Interviewer: The target is an mRNA interferase with this sequence: MYRGEVWLVNLDPTVGTEISKKRPCIIVNDDAIGILPLKVIVPVTDWKERYAVRPWMVRLEPSTENSLAKVSGVDTFQIRSVSETRLVRKLGQISDSEMQLICQALAVVLNISHPIY

The starting binder is an antibody Fv, each chain numbered sequentially: VH: EVQLVESGGGLVQPGGSLRLSCAASGFTFSYNNMNWVRQAPGKGLEWVGEILIKLKDGTTHYAESVKGRFTISRDDSKNSLYLQMNSLKTEDTAVYYCARTGWIFREDGIGFNGFDPWGQGTTVTVSS VL: DIVMTQTPLSLSVTPGQPASISCKSSQSLLEDDGYTGLNWVLQKPGQSPQRLIYEVSNRASGVPDRFSGSGSGTDFTLKISRVEAEDVGVYYCMQSSDGYTFGQGTKLEIK

A model of the two together, with the target as the first chain:
């Protein structure tokens, strides 16, 4: 289980507005951070055209490498730390350029200033 | 305090050009989509266009009434939004507002929650 | 293009009485995920516009609870349960489901 891998993840049970069900998710945490059996993930959903204007939604095209079946949205606002036991099976891998887009969207969600001196 | 201040309005003849500016403060300008909205004298509000954040390639969208004549741009290093208006017509006479796109997180998803803030407006008069 | 039609275009109300403004869209504002992009904007005399209600019925911060929004699909209503002098201005509905489009505005005056 490594950064940039796409996994089918069981998100149930959930509370409130948390995204639920089994969904493709992307591992975004650094691989060197591994004291606990936890992964930080962002879920993948079907693309809707209204997501184009949403700063936290990242559009991904399907590819052989990422194994997405159709044009998808990465919902970075639904970022979550989960137990590794929630990860059902590996589906694929995103590119470095796809990960960079996801990280830029996470900076918007978290209001992170780019360089820290 | 979150603030938008427009400038650059004035009197111009039909066929002329004018550039409006909007200075932003009190929020992370580069993480926010921005809009221009206008109001002709004695008339209602009309959305002019938007510009998305750089993560979205700075994509712009325009109302059909201004498409091809107006250009929206932004300079994130200066926290500034711009409207370049070319081939001006008398019907472009209006107060021009800049406005930030707002988002709200609700129990069943995330949605638009209005333009907030709005600037105070700058007046453009197109007459011979 | 989604056309937004407001009625009435003007109304005059005795203080303390209710007011109601109708907004109708040329097509449904309901999206496939349950989002309904209907909003209300208020412009008080001599001021910039300000958001009032978003997503049909949610009051923006600082908006008194005498303001309420309702409706679905193509038909929407803004109600003021007891009009006060500070409520004068022009009320716009605005759709946000496909771009952004304003209604013509409804001018509220005190009798």
């Amino acid at each position: 289980m490594y950064r940039g891998e796409v996994w089918l993840v069981n998100l149930d049970p959930t509370v409130g507005t948390e995204i639920s069900k089994k969904r493709p998710c992307i591992i975004v945490n650094d691989d060197a951070i591994g004291i606990l059996p936890l992964k930080v993930i962002v879920p993948v959903t079907d693309w809707k055209e209204r997501y184009a204007v949403r700063p936290w939604m990242v559009r991904l095209e399907p590819s052989t490498e990422n194994s997405l079946a159709k044009v998808s949205g990465v919902d970075t606002f639904q970022i979550r730390s989960v137990s590794e036991t929630r990860l059902v099976r590996k589906l694929g891998q995103i590119s470095d350029s796809e990960m960079q887009l996801i990280c830029q969207a996470l900076a918007v969600v978290l209001n992170i200033s780019h360089p820290i001196y | 305090e979150v603030q938008l201040v427009e400038s650059g309005g004035g009197l111009v003849q039909p066929g002329g050009s004018l550039r409006l500016s909007c200075a932003a403060s009190g929020f992370t300008f580069s993480y926010n989509n921005m809009n221009w909205v206008r109001q002709a004298p004695g008339k209602g509000l009309e959305w002019v266009g938007e510009i998305l954040i750089k993560l979205k390639d700075g994509t712009t969208h325009y109302a059909e009434s201004v498409k091809g004549r107006f250009t929206i741009s932004r300079d994130d290093s200066k926290n500034s939004l711009y409207l370049q208006m070319n081939s001006l017509k008398t019907e472009d006479t209006a107060v021009y507002y800049c406005a930030r796109t707002g988002w709200i997180f609700r129990e069943d998803g995330i949605g638009f929650n209005g333009f907030d803030p709005w600037g105070q407006g700058t007046t453009v008069t197109v007459s011979s | 293009d989604i056309v937004m039609t407001q009625t009435p275009l003007s109304l005059s109300v005795t203080p303390g009485q209710p007011a109601s403004i109708s907004c109708k869209s040329s097509q449904s504002l309901l999206e496939d995920d349950g989002y309904t992009g209907l909003n209300w904007v208020l412009q008080k005399p001599g001021q910039s516009p300000q958001r009032l209600i978003y997503e049909v019925s949610n009051r923006a911060s600082g908006v008194p609870d005498r303001f309420s929004g309702s409706g679905s699909g193509t038909d929407f209503t803004l109600k003021i349960s007891r009009v006060e002098a500070e409520d004068v201005g022009v009320y716009y509905c605005m759709q946000s489901s496909d771009g952004y489009t304003f209604g013509q505005g409804t001018k509220l005056e005190i009798k």

Where do they meet?

Designer: The antibody covers the target's K48 to M57 stretch, nearby F77, and a helix and loop from L101 to I112. All structures and binding changes here are predictions, not measurements.

Interviewer: The first candidate combines heavy-chain Y31V, N33Y and F105I. What happens?

Designer: Y31 rests against target A107, V108, N111 and I112, hydrogen-bonding to I112's backbone. N33 bonds to target V53's backbone, and F105 touches target F77. With the swaps, predicted affinity is far lower. No reliable pose emerges, and no single swap can be blamed.

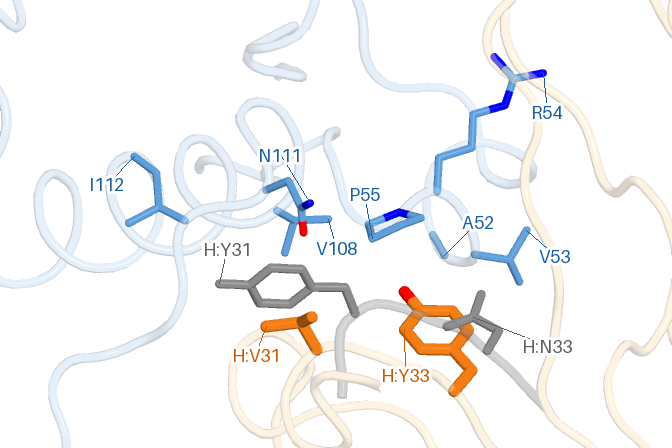
Heavy-chain Y31V and N33Y near target V53, V108 and I112, with old side chains gray, new ones orange and target residues blue. In every panel, a dashed line is a polar contact in that particular model; the discussion ignores those that don't recur across predictions.

Interviewer: What about heavy-chain N33H alone?

Designer: This replaces the asparagine bonded to target V53, and it comes out behind in the prediction. Histidine keeps that bond and adds contact with target P55, so the contacts don't explain the loss.

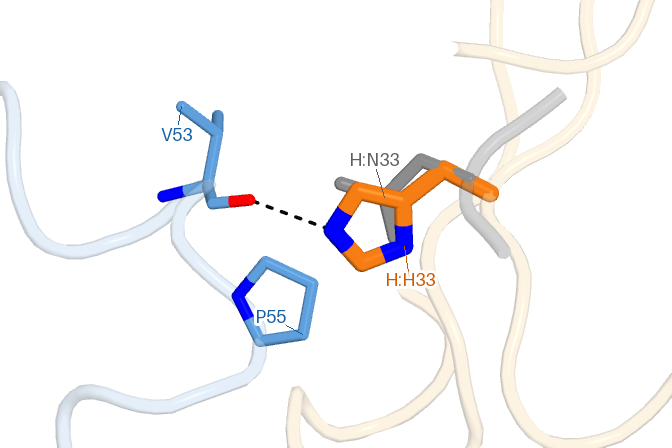
Heavy-chain N33H beside target V53 and P55.

Interviewer: And light-chain D32Y?

Designer: The aspartate forms salt bridges with target K48 and R50. Predicted affinity is far lower with tyrosine. The pose is uncertain, but this basic patch probably needs the negative charge.

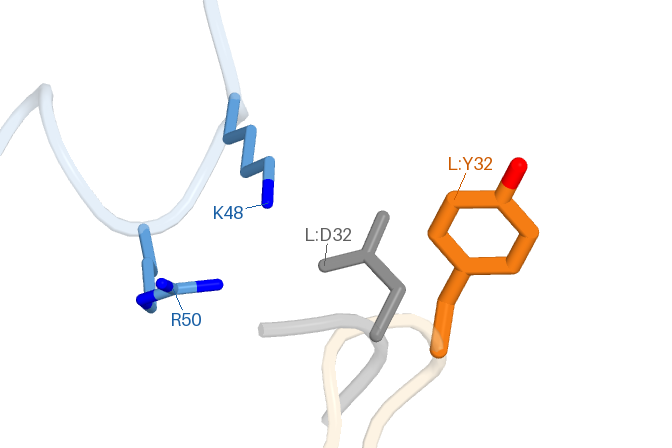
Light-chain D32Y with target K48 and R50.

Interviewer: How do heavy-chain G102S and I110D fare?

Designer: G102 has no stable contact, while I110 lies against target W56 and F77. The pair comes out ahead in the prediction and becomes the parent sequence. S102 remains unengaged. D110 keeps W56, loses F77 and uses its backbone to hydrogen-bond with target R54. That bond may outweigh possible repulsion from target D75, though neither swap is isolated.

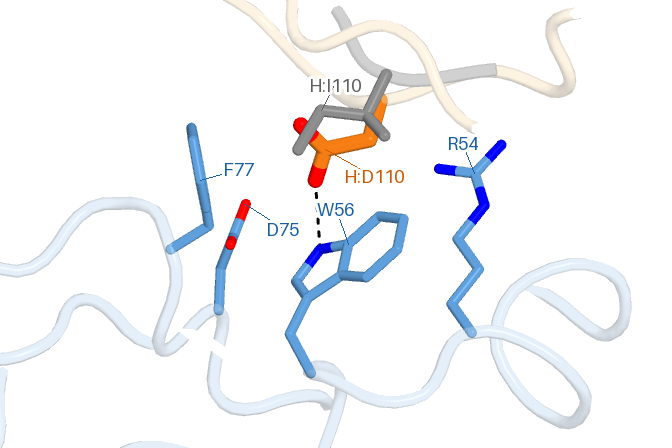
Heavy-chain I110D among target R54, W56, D75 and F77.

Interviewer: What follows from heavy-chain Y31F, E107D and N113P?

Designer: Of the old residues, only Y31 steadily engages the target, around V108 and I112. Predicted affinity is higher, so all three swaps join the parent sequence. F31 loses the hydrogen bond but keeps the packing and reaches target S113. D107 grazes target T17, and P113 makes no lasting contact. Heavy-chain D110 now pairs with target R50 and escapes D75, while heavy-chain G111's backbone bonds to target R54. The CDR-H3 loop may be better seated, but the credit belongs to the set.

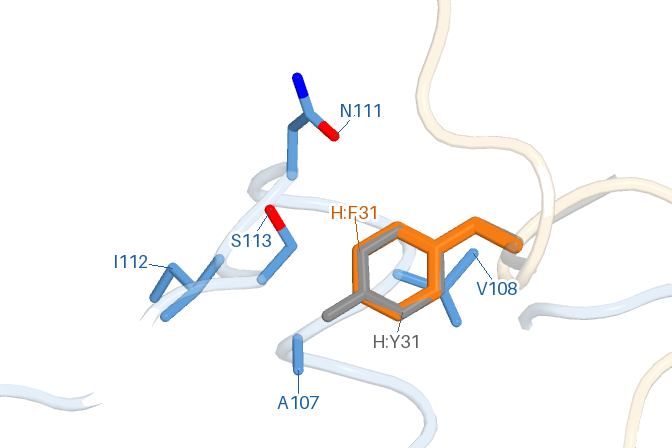
Heavy-chain Y31F against target A107, V108, N111, I112 and S113.

Interviewer: And heavy-chain G111A?

Designer: Glycine offers just that backbone bond to target R54. Alanine comes out ahead in the prediction and is carried forward. The bond stays, and the residue now touches target W56, suggesting that its methyl fills a small space beside the ring.

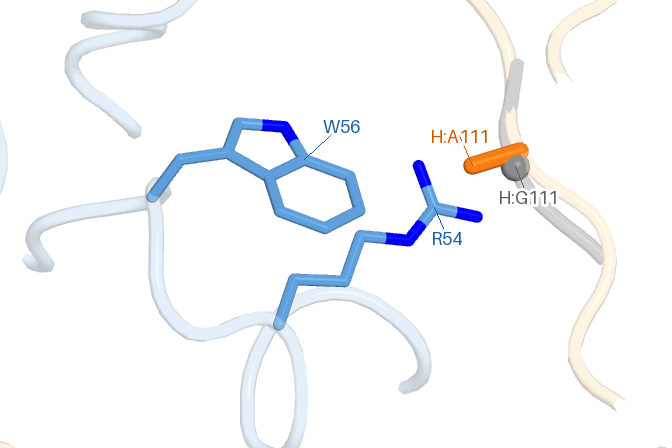
Heavy-chain G111A beside target R54 and W56.

Interviewer: What does light-chain Y35D do?

Designer: Tyrosine leans on target R50. Replacing it gives lower predicted affinity. Aspartate gains a salt bridge to R50, but light-chain D32 loses its bridge to target K48. Another acid beside an already well-paired arginine may be worth less than the ring.

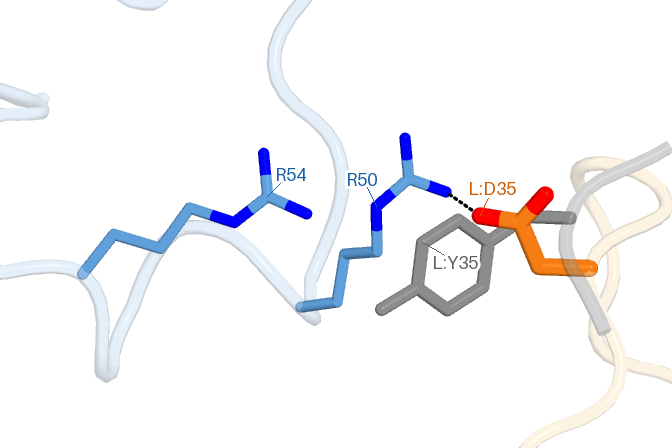
Light-chain Y35D near target R50 and R54.

Interviewer: How about heavy-chain D110E?

Designer: In the parent sequence, D110 bridges to target R50 and R54. Predicted affinity is essentially unchanged, so aspartate stays. Glutamate makes both bridges too, suggesting that charge matters more than length.

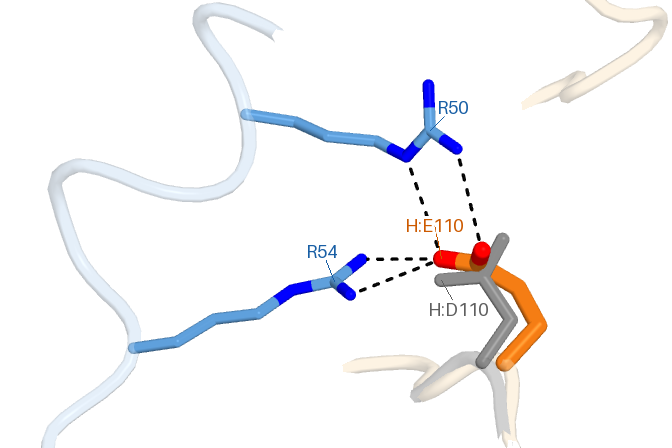
Heavy-chain D110E with target R50 and R54.

Interviewer: And heavy-chain F31N and D110W with light-chain Y35Q?

Designer: F31 covers the target's V108 patch, D110 pairs with both target arginines, and Y35 contacts R50. This candidate comes out far behind in the prediction. N31 retains only target V108 and a hydrogen bond to N111. W110 merely brushes R50, and Q35 skims both arginines. Lost packing and lost charge pairing probably both contribute.

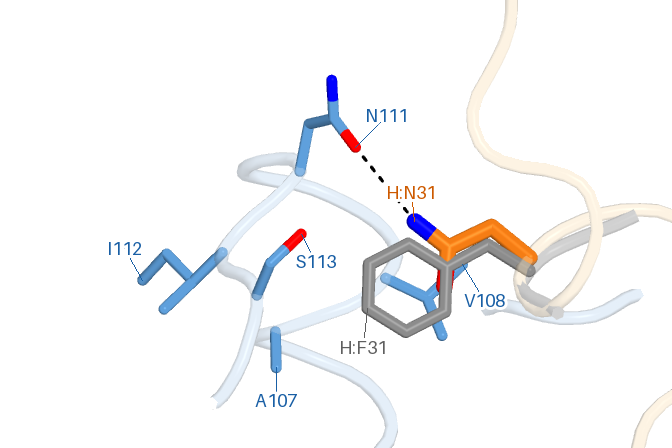
Heavy-chain F31N by target A107, V108, N111, I112 and S113.

Interviewer: What about heavy-chain F31Y, A111P and P113A?

Designer: F31 occupies its patch, A111 engages target R54 and W56, and P113 has no regular partner. Predicted affinity is lower. Y31 regains its bond to target I112 but loses S113, P111 keeps alanine's contacts, and A113 stays unengaged. The contacts offer no clear explanation, though moving a proline could alter the loop's shape.

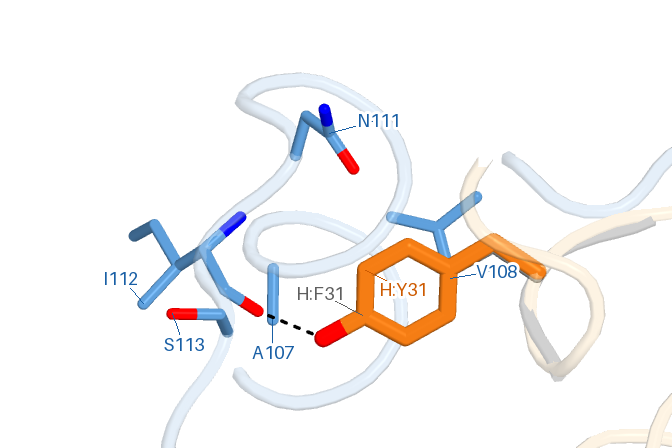
Heavy-chain F31Y near target V108, I112 and S113.

Interviewer: How does heavy-chain W103Y compare?

Designer: Tryptophan lies along target R54, P55 and W56. The prediction is about level, and the parent sequence stands. Tyrosine keeps P55 and W56, while heavy-chain K56 gains a bond to target A52's backbone. A smaller aromatic apparently suffices.

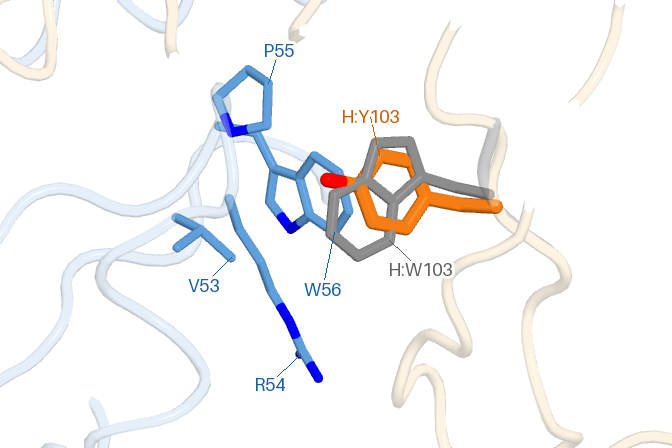
Heavy-chain W103Y alongside target V53 through W56.

Interviewer: And heavy-chain F31Y, D57N and I104D?

Designer: Only F31 has steady contacts, around target V108. Predicted affinity hardly moves, and nothing is kept. Y31 again trades target S113 for the I112 bond, while N57 and D104 find no stable partners. Either ring seems acceptable.

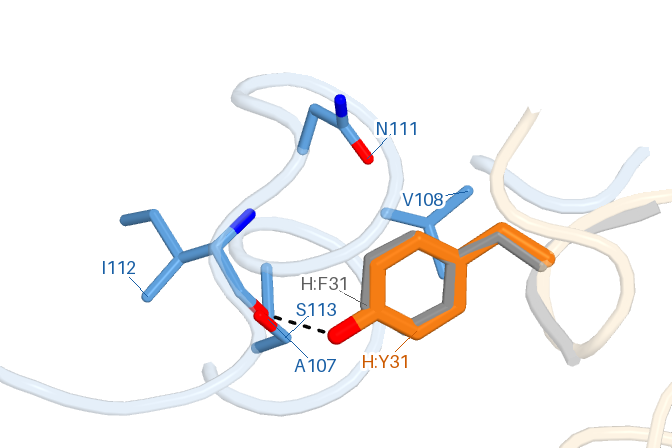
Heavy-chain F31Y facing target A107, V108 and I112.

Interviewer: What happens with heavy-chain I53F, K56E and G109A?

Designer: I53 touches target P55, and G109 grazes target Q78. K56 rests on target A52 and P55 and bonds to the backbones of R54 and M57. The candidate comes out far behind in the prediction. F53 adds target V108 and A109 brushes target T17 and Q78, but E56 loses its hold. Glutamate cannot donate hydrogen bonds as lysine does, a plausible cause that these combined swaps cannot establish.

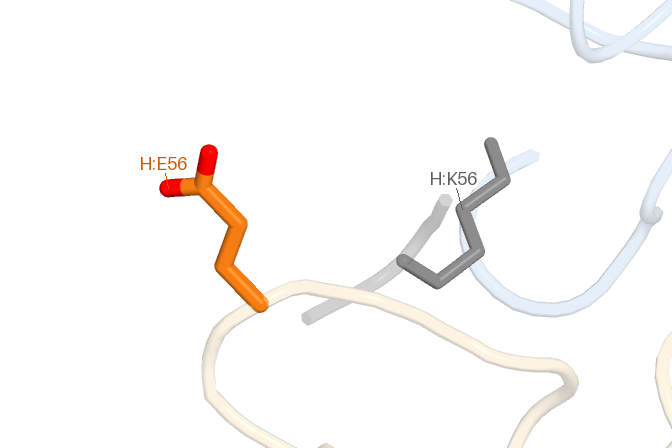
Heavy-chain K56E, with the old binder overlaid on the new pose and no target residue close enough to draw.

Interviewer: And heavy-chain F31Y with light-chain L30V and A60L?

Designer: F31 sits on the target's V108 patch, and neither light-chain residue has a steady contact. Predicted affinity is about the same, so the parent sequence stays. Y31 keeps the whole patch and bonds to target I112, while V30 and L60 remain unengaged. The hydroxyl seems to add little.

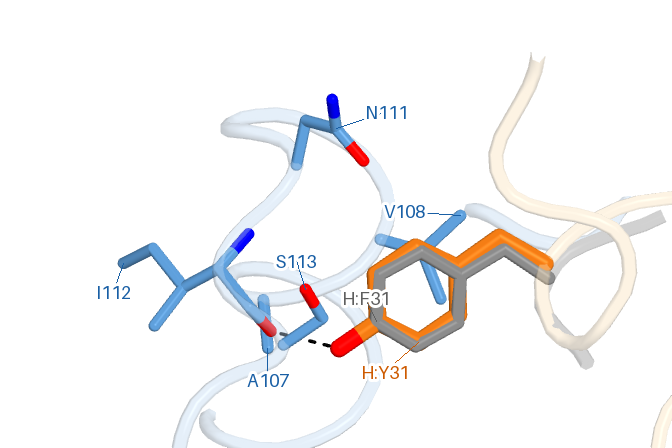
Heavy-chain F31Y with target V108, N111, I112 and S113.

Interviewer: Which design is best overall?

Designer: The one carrying heavy-chain Y31F, G102S, E107D, I110D, G111A and N113P, whose predicted affinity is far higher than the start's. Its sequence is: VH: EVQLVESGGGLVQPGGSLRLSCAASGFTFSFNNMNWVRQAPGKGLEWVGEILIKLKDGTTHYAESVKGRFTISRDDSKNSLYLQMNSLKTEDTAVYYCARTSWIFRDDGDAFPGFDPWGQGTTVTVSS VL: DIVMTQTPLSLSVTPGQPASISCKSSQSLLEDDGYTGLNWVLQKPGQSPQRLIYEVSNRASGVPDRFSGSGSGTDFTLKISRVEAEDVGVYYCMQSSDGYTFGQGTKLEIK

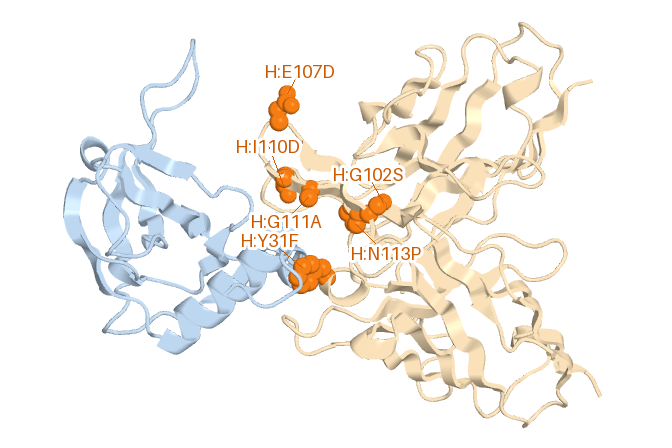
The final complex, with the target pale blue, the binder pale orange and changed side chains as orange spheres.

Interviewer: What does this target want from a binder?

Designer: On the heavy chain, the predictions favor an aromatic at 31 against the target's V108 patch, and aromatics at 103 and 105 around target P55, W56 and F77. They favor an acid at heavy-chain 110 for target R50 and R54, and alanine at 111 beside target W56. Heavy-chain N33 and K56 supply bonds to the target backbone, while light-chain D32 and Y35 meet target K48 and R50.

The predictions argue against enlarging heavy-chain N33, replacing the light-chain D32 acid with a ring, or trading the light-chain Y35 ring for an acid. Less certainly, since the swaps come in groups, they also disfavor a small residue at heavy-chain 31, a bulky neutral one at 110 and charge reversal at 56.